A nanobody against a winged helix-turn-helix regulator

The starting design is a 125-residue nanobody that lies across a helix and the neighboring strands of its target, a winged helix-turn-helix transcriptional regulator from Streptomycetaceae.

Target: MRIADDLQRQIESGKIPPGAKLPGELELSEAYRVSAGTVRRAVRELRERGLVATLAAKGTYVVDQAAE

Starting nanobody: EVQLVESGGGLVQPGGSLRLSCAASGVTSSTTTMGWFRQAPGKGREFVATHFQSADGSRTNYADSVKGRFTISRDNAGNSVYLQMNSLRAEDTAVYYCLFRVIGEFPGEPDEYYWGQGTQVTVSS

The nanobody's CDR1 and CDR2 meet the helix around target E48 and R49, CDR3 reaches from target R47 to A56, and the framework covers target E12, L51 and V63. Residues are numbered sequentially along each chain, not by an antibody scheme. All structures and binding changes here are a model's predictions, not observations. Each trial mutates the nanobody and is compared with the reference, the best design so far.

1. What is the expected effect of T33S with F52W? T33 in CDR1 hydrogen-bonds to the backbone of target E48, and F52 in CDR2 packs against the same residue. The pair is expected to diminish binding. No reliable pose emerges, so the cause is unclear, though tryptophan may be too bulky here.

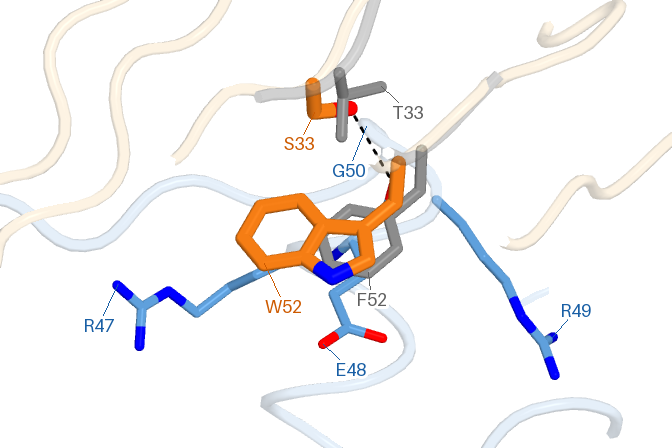
T33S and F52W near target R47, E48, R49 and G50, with old side chains gray, new ones orange and target residues blue. Each close-up shows one of several predicted models, with close polar atoms joined by dashes; a bond that most other predictions lack is treated as absent in the text.

2. Is a variant with T33S and P110L worse than the reference? T33 bonds to the target's E48 backbone, while P110 in CDR3 rests on target L55 and A56. Yes, it is predicted to be worse, and the model cannot place it with confidence. T33S is common to both trials so far but is never tested alone.

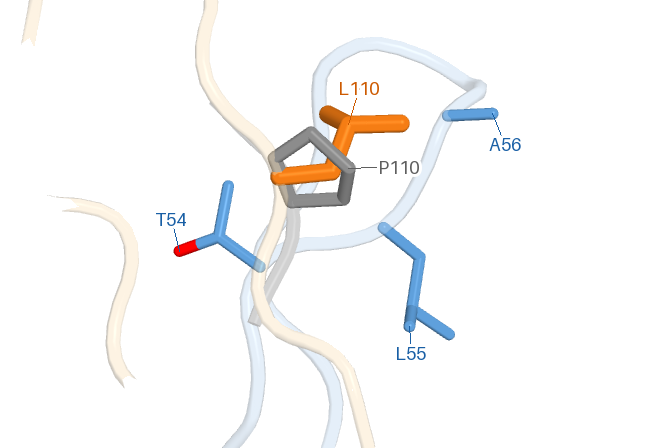
P110L beside target T54, L55 and A56.

3. Will T50S and Y113L let the binder engage more strongly? T50 in CDR2 packs on target R49 and hydrogen-bonds to its backbone, and Y113 in CDR3 lies against target A53. No, about as strongly, the model predicts, so the reference stays. S50 keeps the bond without the packing, and L113 only grazes target V63. The retained hydroxyl may matter more than threonine's methyl group.

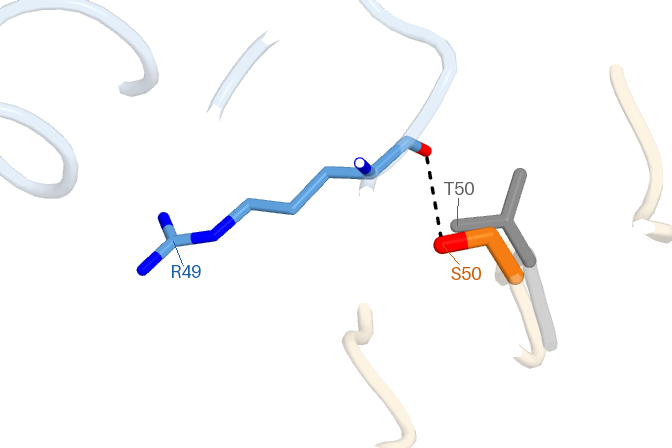
T50S beside target R49.

4. Do E109L and P110D send predicted binding up, down or leave it flat? E109 in CDR3 has no lasting target contact, and P110 sits on target L55 and A56. Down. With no dependable pose, contacts cannot explain the loss or assign it to either mutation.

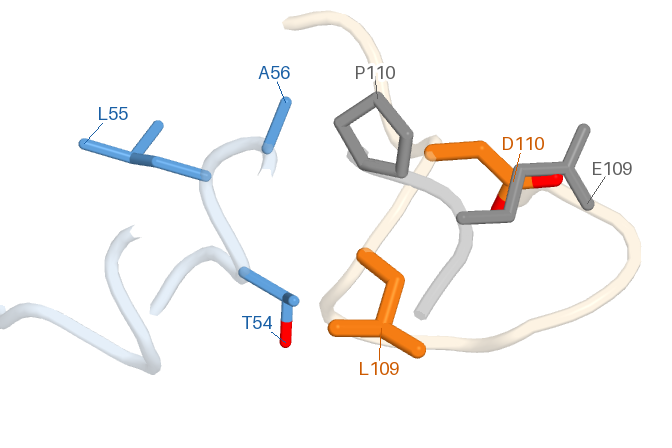
P110D and E109L near target T54, L55 and A56, with the variant laid onto the reference's pose.

5. Is I103L with P110D deleterious? In CDR3, I103 packs on target R47, and P110 on target L55 and A56. No, the pair is predicted to be highly advantageous and becomes the reference. L103 spans target R47 and E48, while D110 keeps the L55 contact and hydrogen-bonds to the A56 backbone. Binder L99 and R101 also settle onto target G50, and binder D64 no longer sits near the like-charged target E12. The loop probably seats better, though trial 4 shows that P110D does not guarantee a gain.

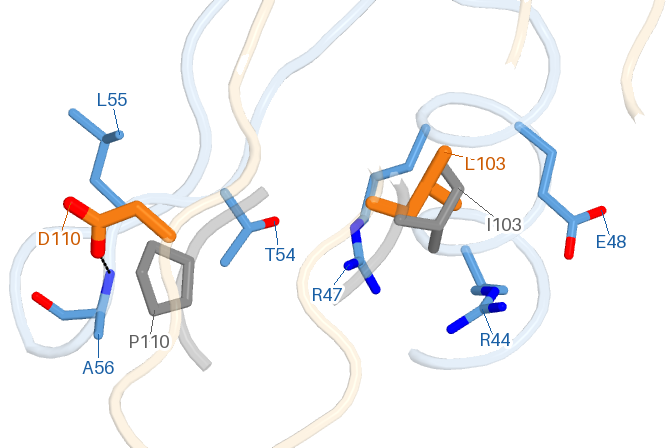
P110D and I103L among target R44, R47, E48, T54, L55 and A56.

6. Do L99I and Y114W damage the interface? In CDR3, L99 packs on target G50, and Y114 just brushes target E68. No, predicted binding holds, and the reference is unchanged. I99 skims target V63, and W114 finds no steady partner. Elsewhere, binder Q39 gains a hydrogen bond to target Q65, binder D64 nears target E12 again, and binder R101 loses both packing and its like-charge encounter with target R47. These shifts may cancel.

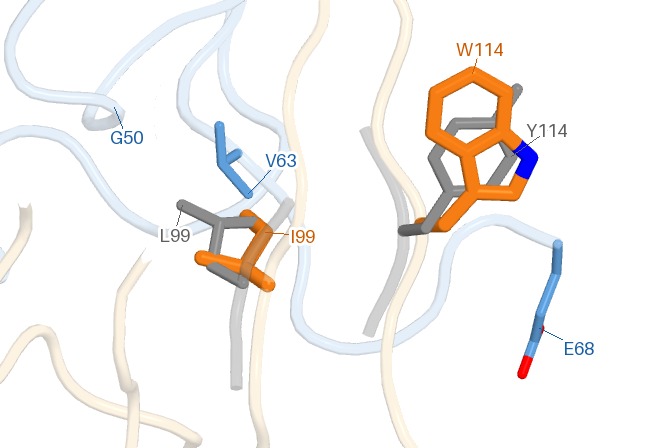
L99I and Y114W with target G50, V63 and E68.

7. What should we expect from R59Y with D110P? R59 in CDR2 forms salt bridges with target E45 and E48, and D110 touches target L55 and bonds to the A56 backbone. Binding is expected to diminish sharply, and no trustworthy pose is found. Tyrosine cannot form salt bridges and proline has no hydrogen-bonding side chain, so either change could contribute.

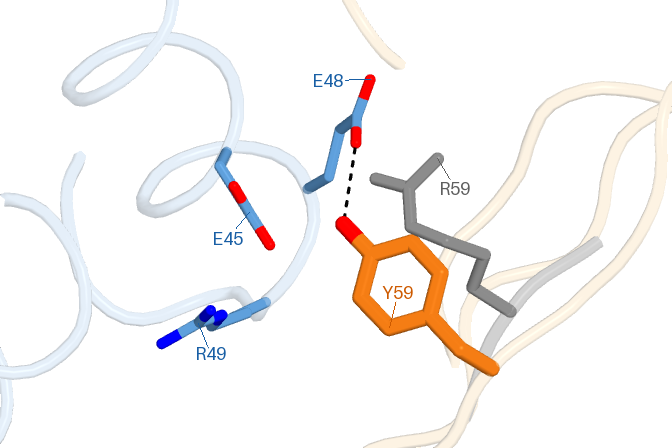
R59Y facing target E45, E48 and R49.

8. Does a variant with F52W and L103Y bind worse than the reference? F52 packs on target E48, and L103 on target R47 and E48. Yes, far worse by prediction. Its placement is uncertain, but enlarging both side chains beside the same helix turn could crowd it.

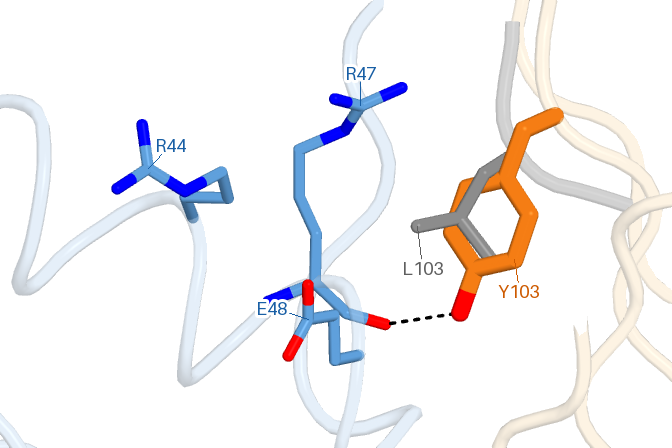
L103Y beside target R44, R47 and E48.

9. Will T31K and D110V tighten the binder's hold? T31 in CDR1 hardly reaches target R44, while D110 meets target L55 and A56. No, the predicted hold is much weaker, with no reliable pose. Lysine could put a positive charge near R44, and valine lacks aspartate's polar group, but both explanations are conjecture.

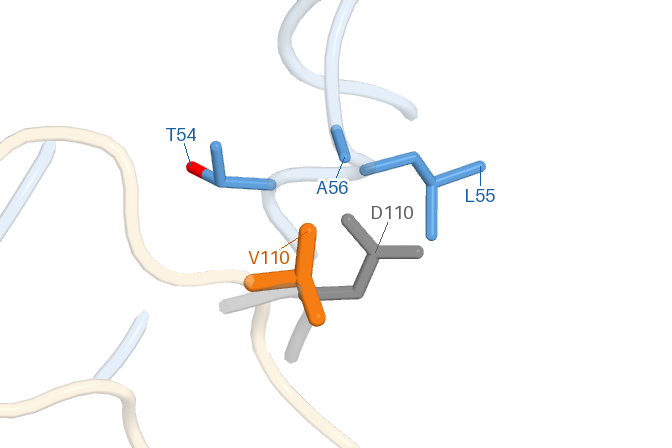
D110V beside target T54, L55 and A56.

10. Up, down or flat: where do T50W and Y113F take predicted binding? T50 packs on target R49 and bonds to its backbone. Y113 now lies on target A53 and V63 and hydrogen-bonds to the backbone of target D64. Far down, and the model settles on no pose. Both mutations remove a hydroxyl, but trial 3 tolerates losing the tyrosine, which makes bulky W50 the likelier cause.

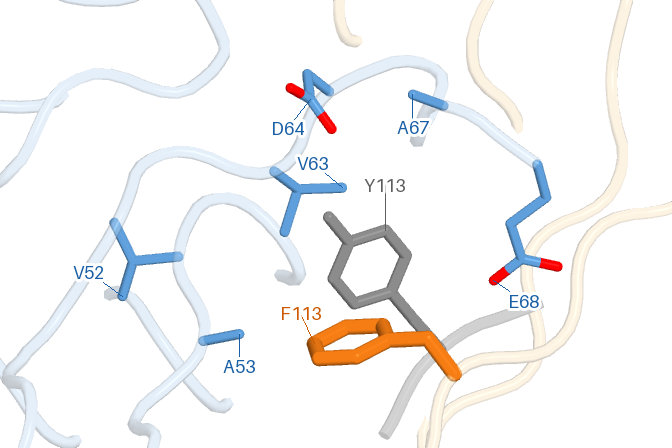
Y113F among target V52, A53, V63, D64, A67 and E68.

11. Are R101M and G104H harmful to binding? R101 in CDR3 hydrogen-bonds to the backbone of target R47 and V52 and packs on R47, G50 and A53, with its charge close to that of R47. G104 bonds to R47 through its own backbone. No, they are predicted to help greatly, and this variant becomes the reference. M101 touches only target G50, while H104 keeps the backbone bond and adds packing and further hydrogen bonding to R47. Relieved repulsion and a closer grip on R47 may both contribute.

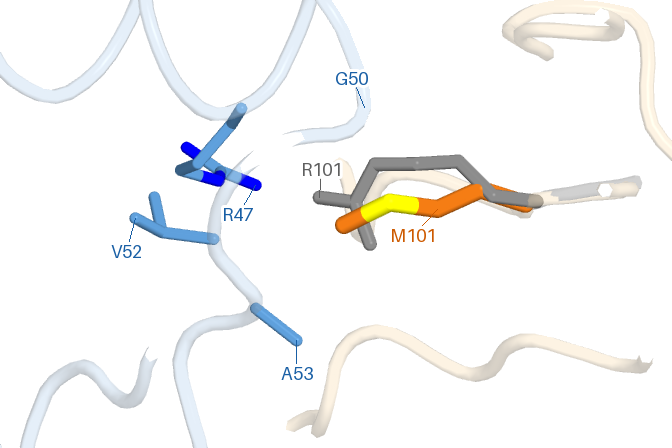
R101M among target R47, G50, V52 and A53.

12. Would G108L with D111L damage the interface? In CDR3, G108 lightly touches target A56. D111 forms a salt bridge with target R47, packs on A53 and T54, and hydrogen-bonds to the T54 backbone, partly through its own. Yes, predicted binding suffers badly. No convincing pose remains. Leucine cannot pair with the charge of R47, though replacing a flexible glycine could also distort the loop.

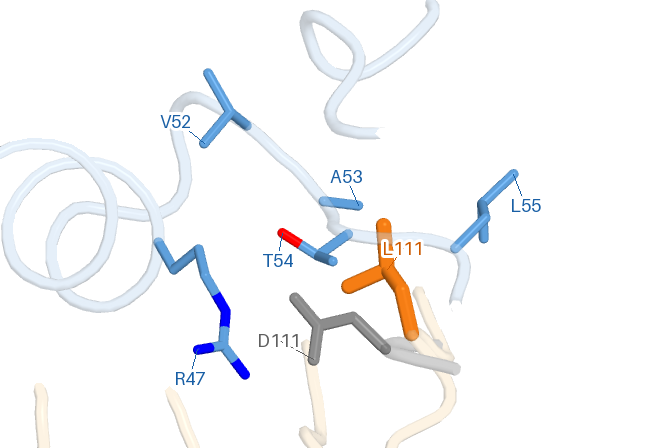
D111L near target R47, V52, A53, T54 and L55, with the variant laid onto the reference's pose.

13. What effect are F52Q and L103Y expected to have? F52 and L103 both lie against target E48, and L103 also covers R47. They are expected to diminish binding greatly. Q52 scarcely reaches E48 and Y103 packs only on R47, although binder W115 gains contact with target Q65. The loss of nonpolar cover over E48 is a plausible reason.

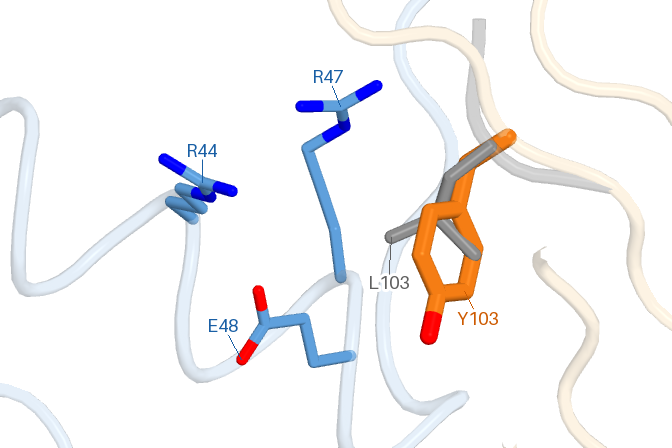
L103Y with target R44, R47 and E48.

14. Is a variant with R59D and L103R worse than the reference? R59 by now makes only glancing contact with target E48, while L103 packs on R47 and E48. Yes, it is predicted to be far worse. R103 gains a salt bridge with E48 but sits near the positive target R44 and R47, and D59 approaches the negative E48. Binder H104 also loses its backbone bond to R47. Repulsion probably outweighs the new bridge.

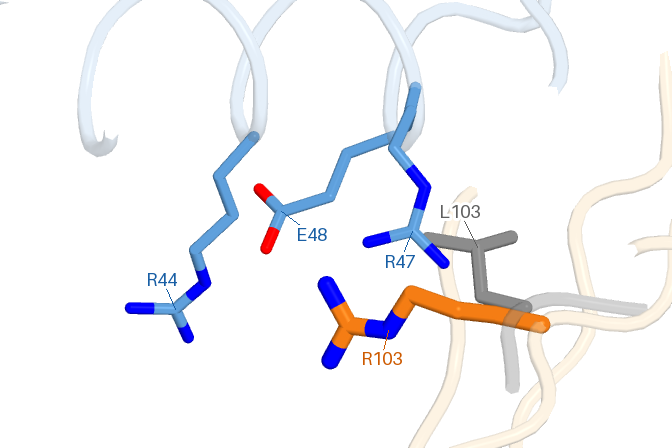
L103R beside target R44, R47 and E48.

15. Will D110E and D111N let the binder engage more strongly? D110 touches target L55 and bonds to the A56 backbone, and D111 links target R47 to the strand at A53 and T54. No, less strongly, according to the model. E110 merely packs on A56. N111 keeps the T54 bonds and adds the V52 backbone but loses the salt bridge, and binder H104 loses its backbone bond to R47. Both aspartate's length and its charge may matter here.

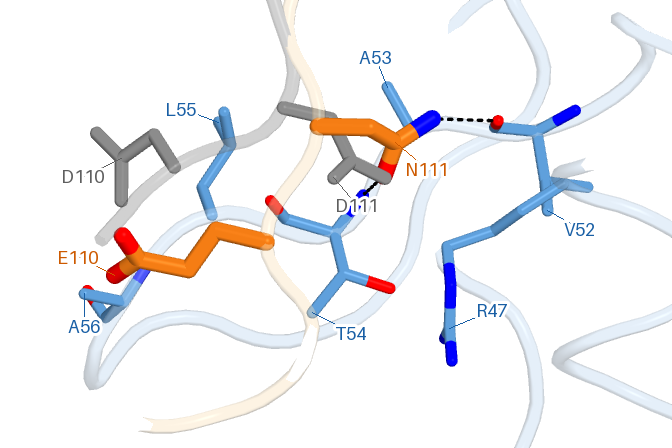
D111N and D110E along target R47, V52, A53, T54, L55 and A56.

16. Which way do T50G and L103I move predicted binding, if at all? T50 holds target R49 by packing and a hydrogen bond, and L103 covers target R47 and E48. Down. I103 keeps both neighbors, but G50 of the binder makes no steady contact, and binder F47 shifts from target L51 toward Q8. Since serine is tolerated at position 50, the missing hydroxyl is a reasonable suspect, although isoleucine may share responsibility.

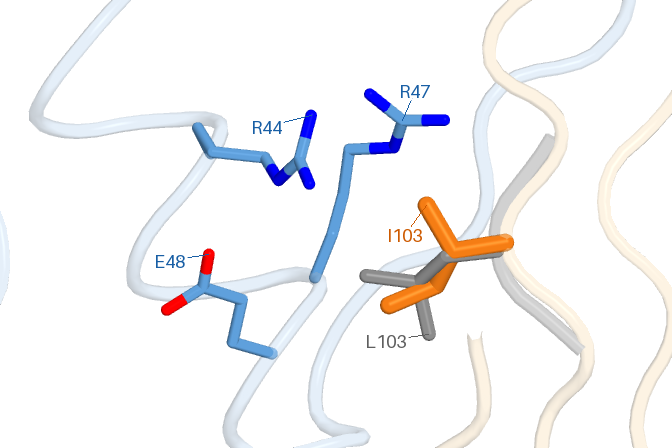
L103I beside target R44, R47 and E48.

17. Is M101Y with H104D deleterious? M101 rests on target G50, and H104 packs on and hydrogen-bonds to target R47. Yes, it is predicted to be deleterious. Y101 spreads over target R47, G50, V52, A53 and V63 and bonds to the V52 backbone, while D104 retains only the backbone bond to R47 and forms no salt bridge. The broader contact apparently fails to replace histidine's grip, or the ring itself fits poorly.

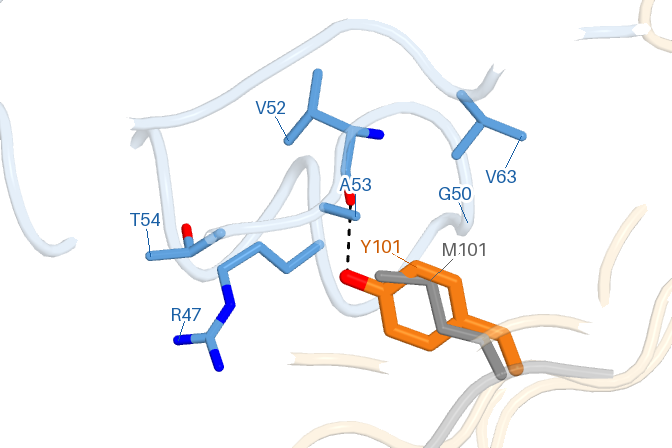
M101Y among target R47, G50, V52, A53, T54 and V63.

18. Do T50N and M101W hurt the interface? T50 packs on and bonds to target R49, and M101 touches target G50. Yes, predicted binding suffers severely, with no credible pose to inspect. Tryptophan may be too large for this spot, or asparagine may miss the geometry that threonine and serine share.

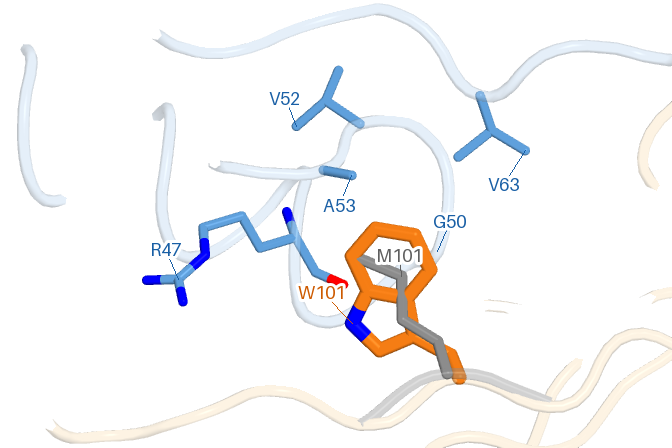
M101W near target R47, G50, V52, A53 and V63.

The best design overall comes from trial 11 and carries I103L and P110D from trial 5 together with R101M and G104H. It is predicted to bind far better than the start, with a confidently modelled interface.

Final nanobody: EVQLVESGGGLVQPGGSLRLSCAASGVTSSTTTMGWFRQAPGKGREFVATHFQSADGSRTNYADSVKGRFTISRDNAGNSVYLQMNSLRAEDTAVYYCLFMVLHEFPGEDDEYYWGQGTQVTVSS

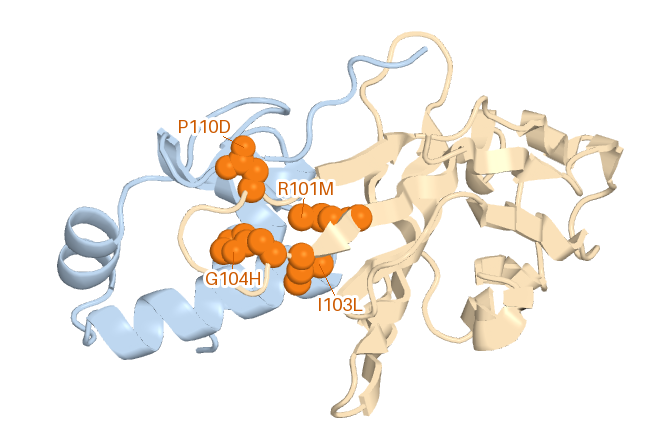
The final complex, with the target pale blue, the binder pale orange and the side chains that differ from the start as orange spheres.

What does this target want from a binder? The predictions favor a CDR3 built around target R47, with an aspartate at binder 111 to pair with it and bond to the T54 backbone, a histidine at 104 to pack and hydrogen-bond, and a leucine at 103 to span R47 and E48. They also favor an uncharged, flexible methionine at 101 over target G50 and a short aspartate at 110 beside target L55 and A56. Along the helix, the favored binder residues are threonine at 33 and phenylalanine at 52 against E48, and a small hydroxyl side chain at 50 for the R49 backbone. Framework F47 and W115 cover target L51 and V63 and are never varied, while positions 99, 113 and 114 show some tolerance.

The predictions disfavor positive charge near target R44 and R47, negative charge facing E48, loss of the charge at binder 111, tryptophan at 50 or 52, and aromatic rings at 101 or 103. Because every trial pairs mutations, each of these single-position preferences is an inference.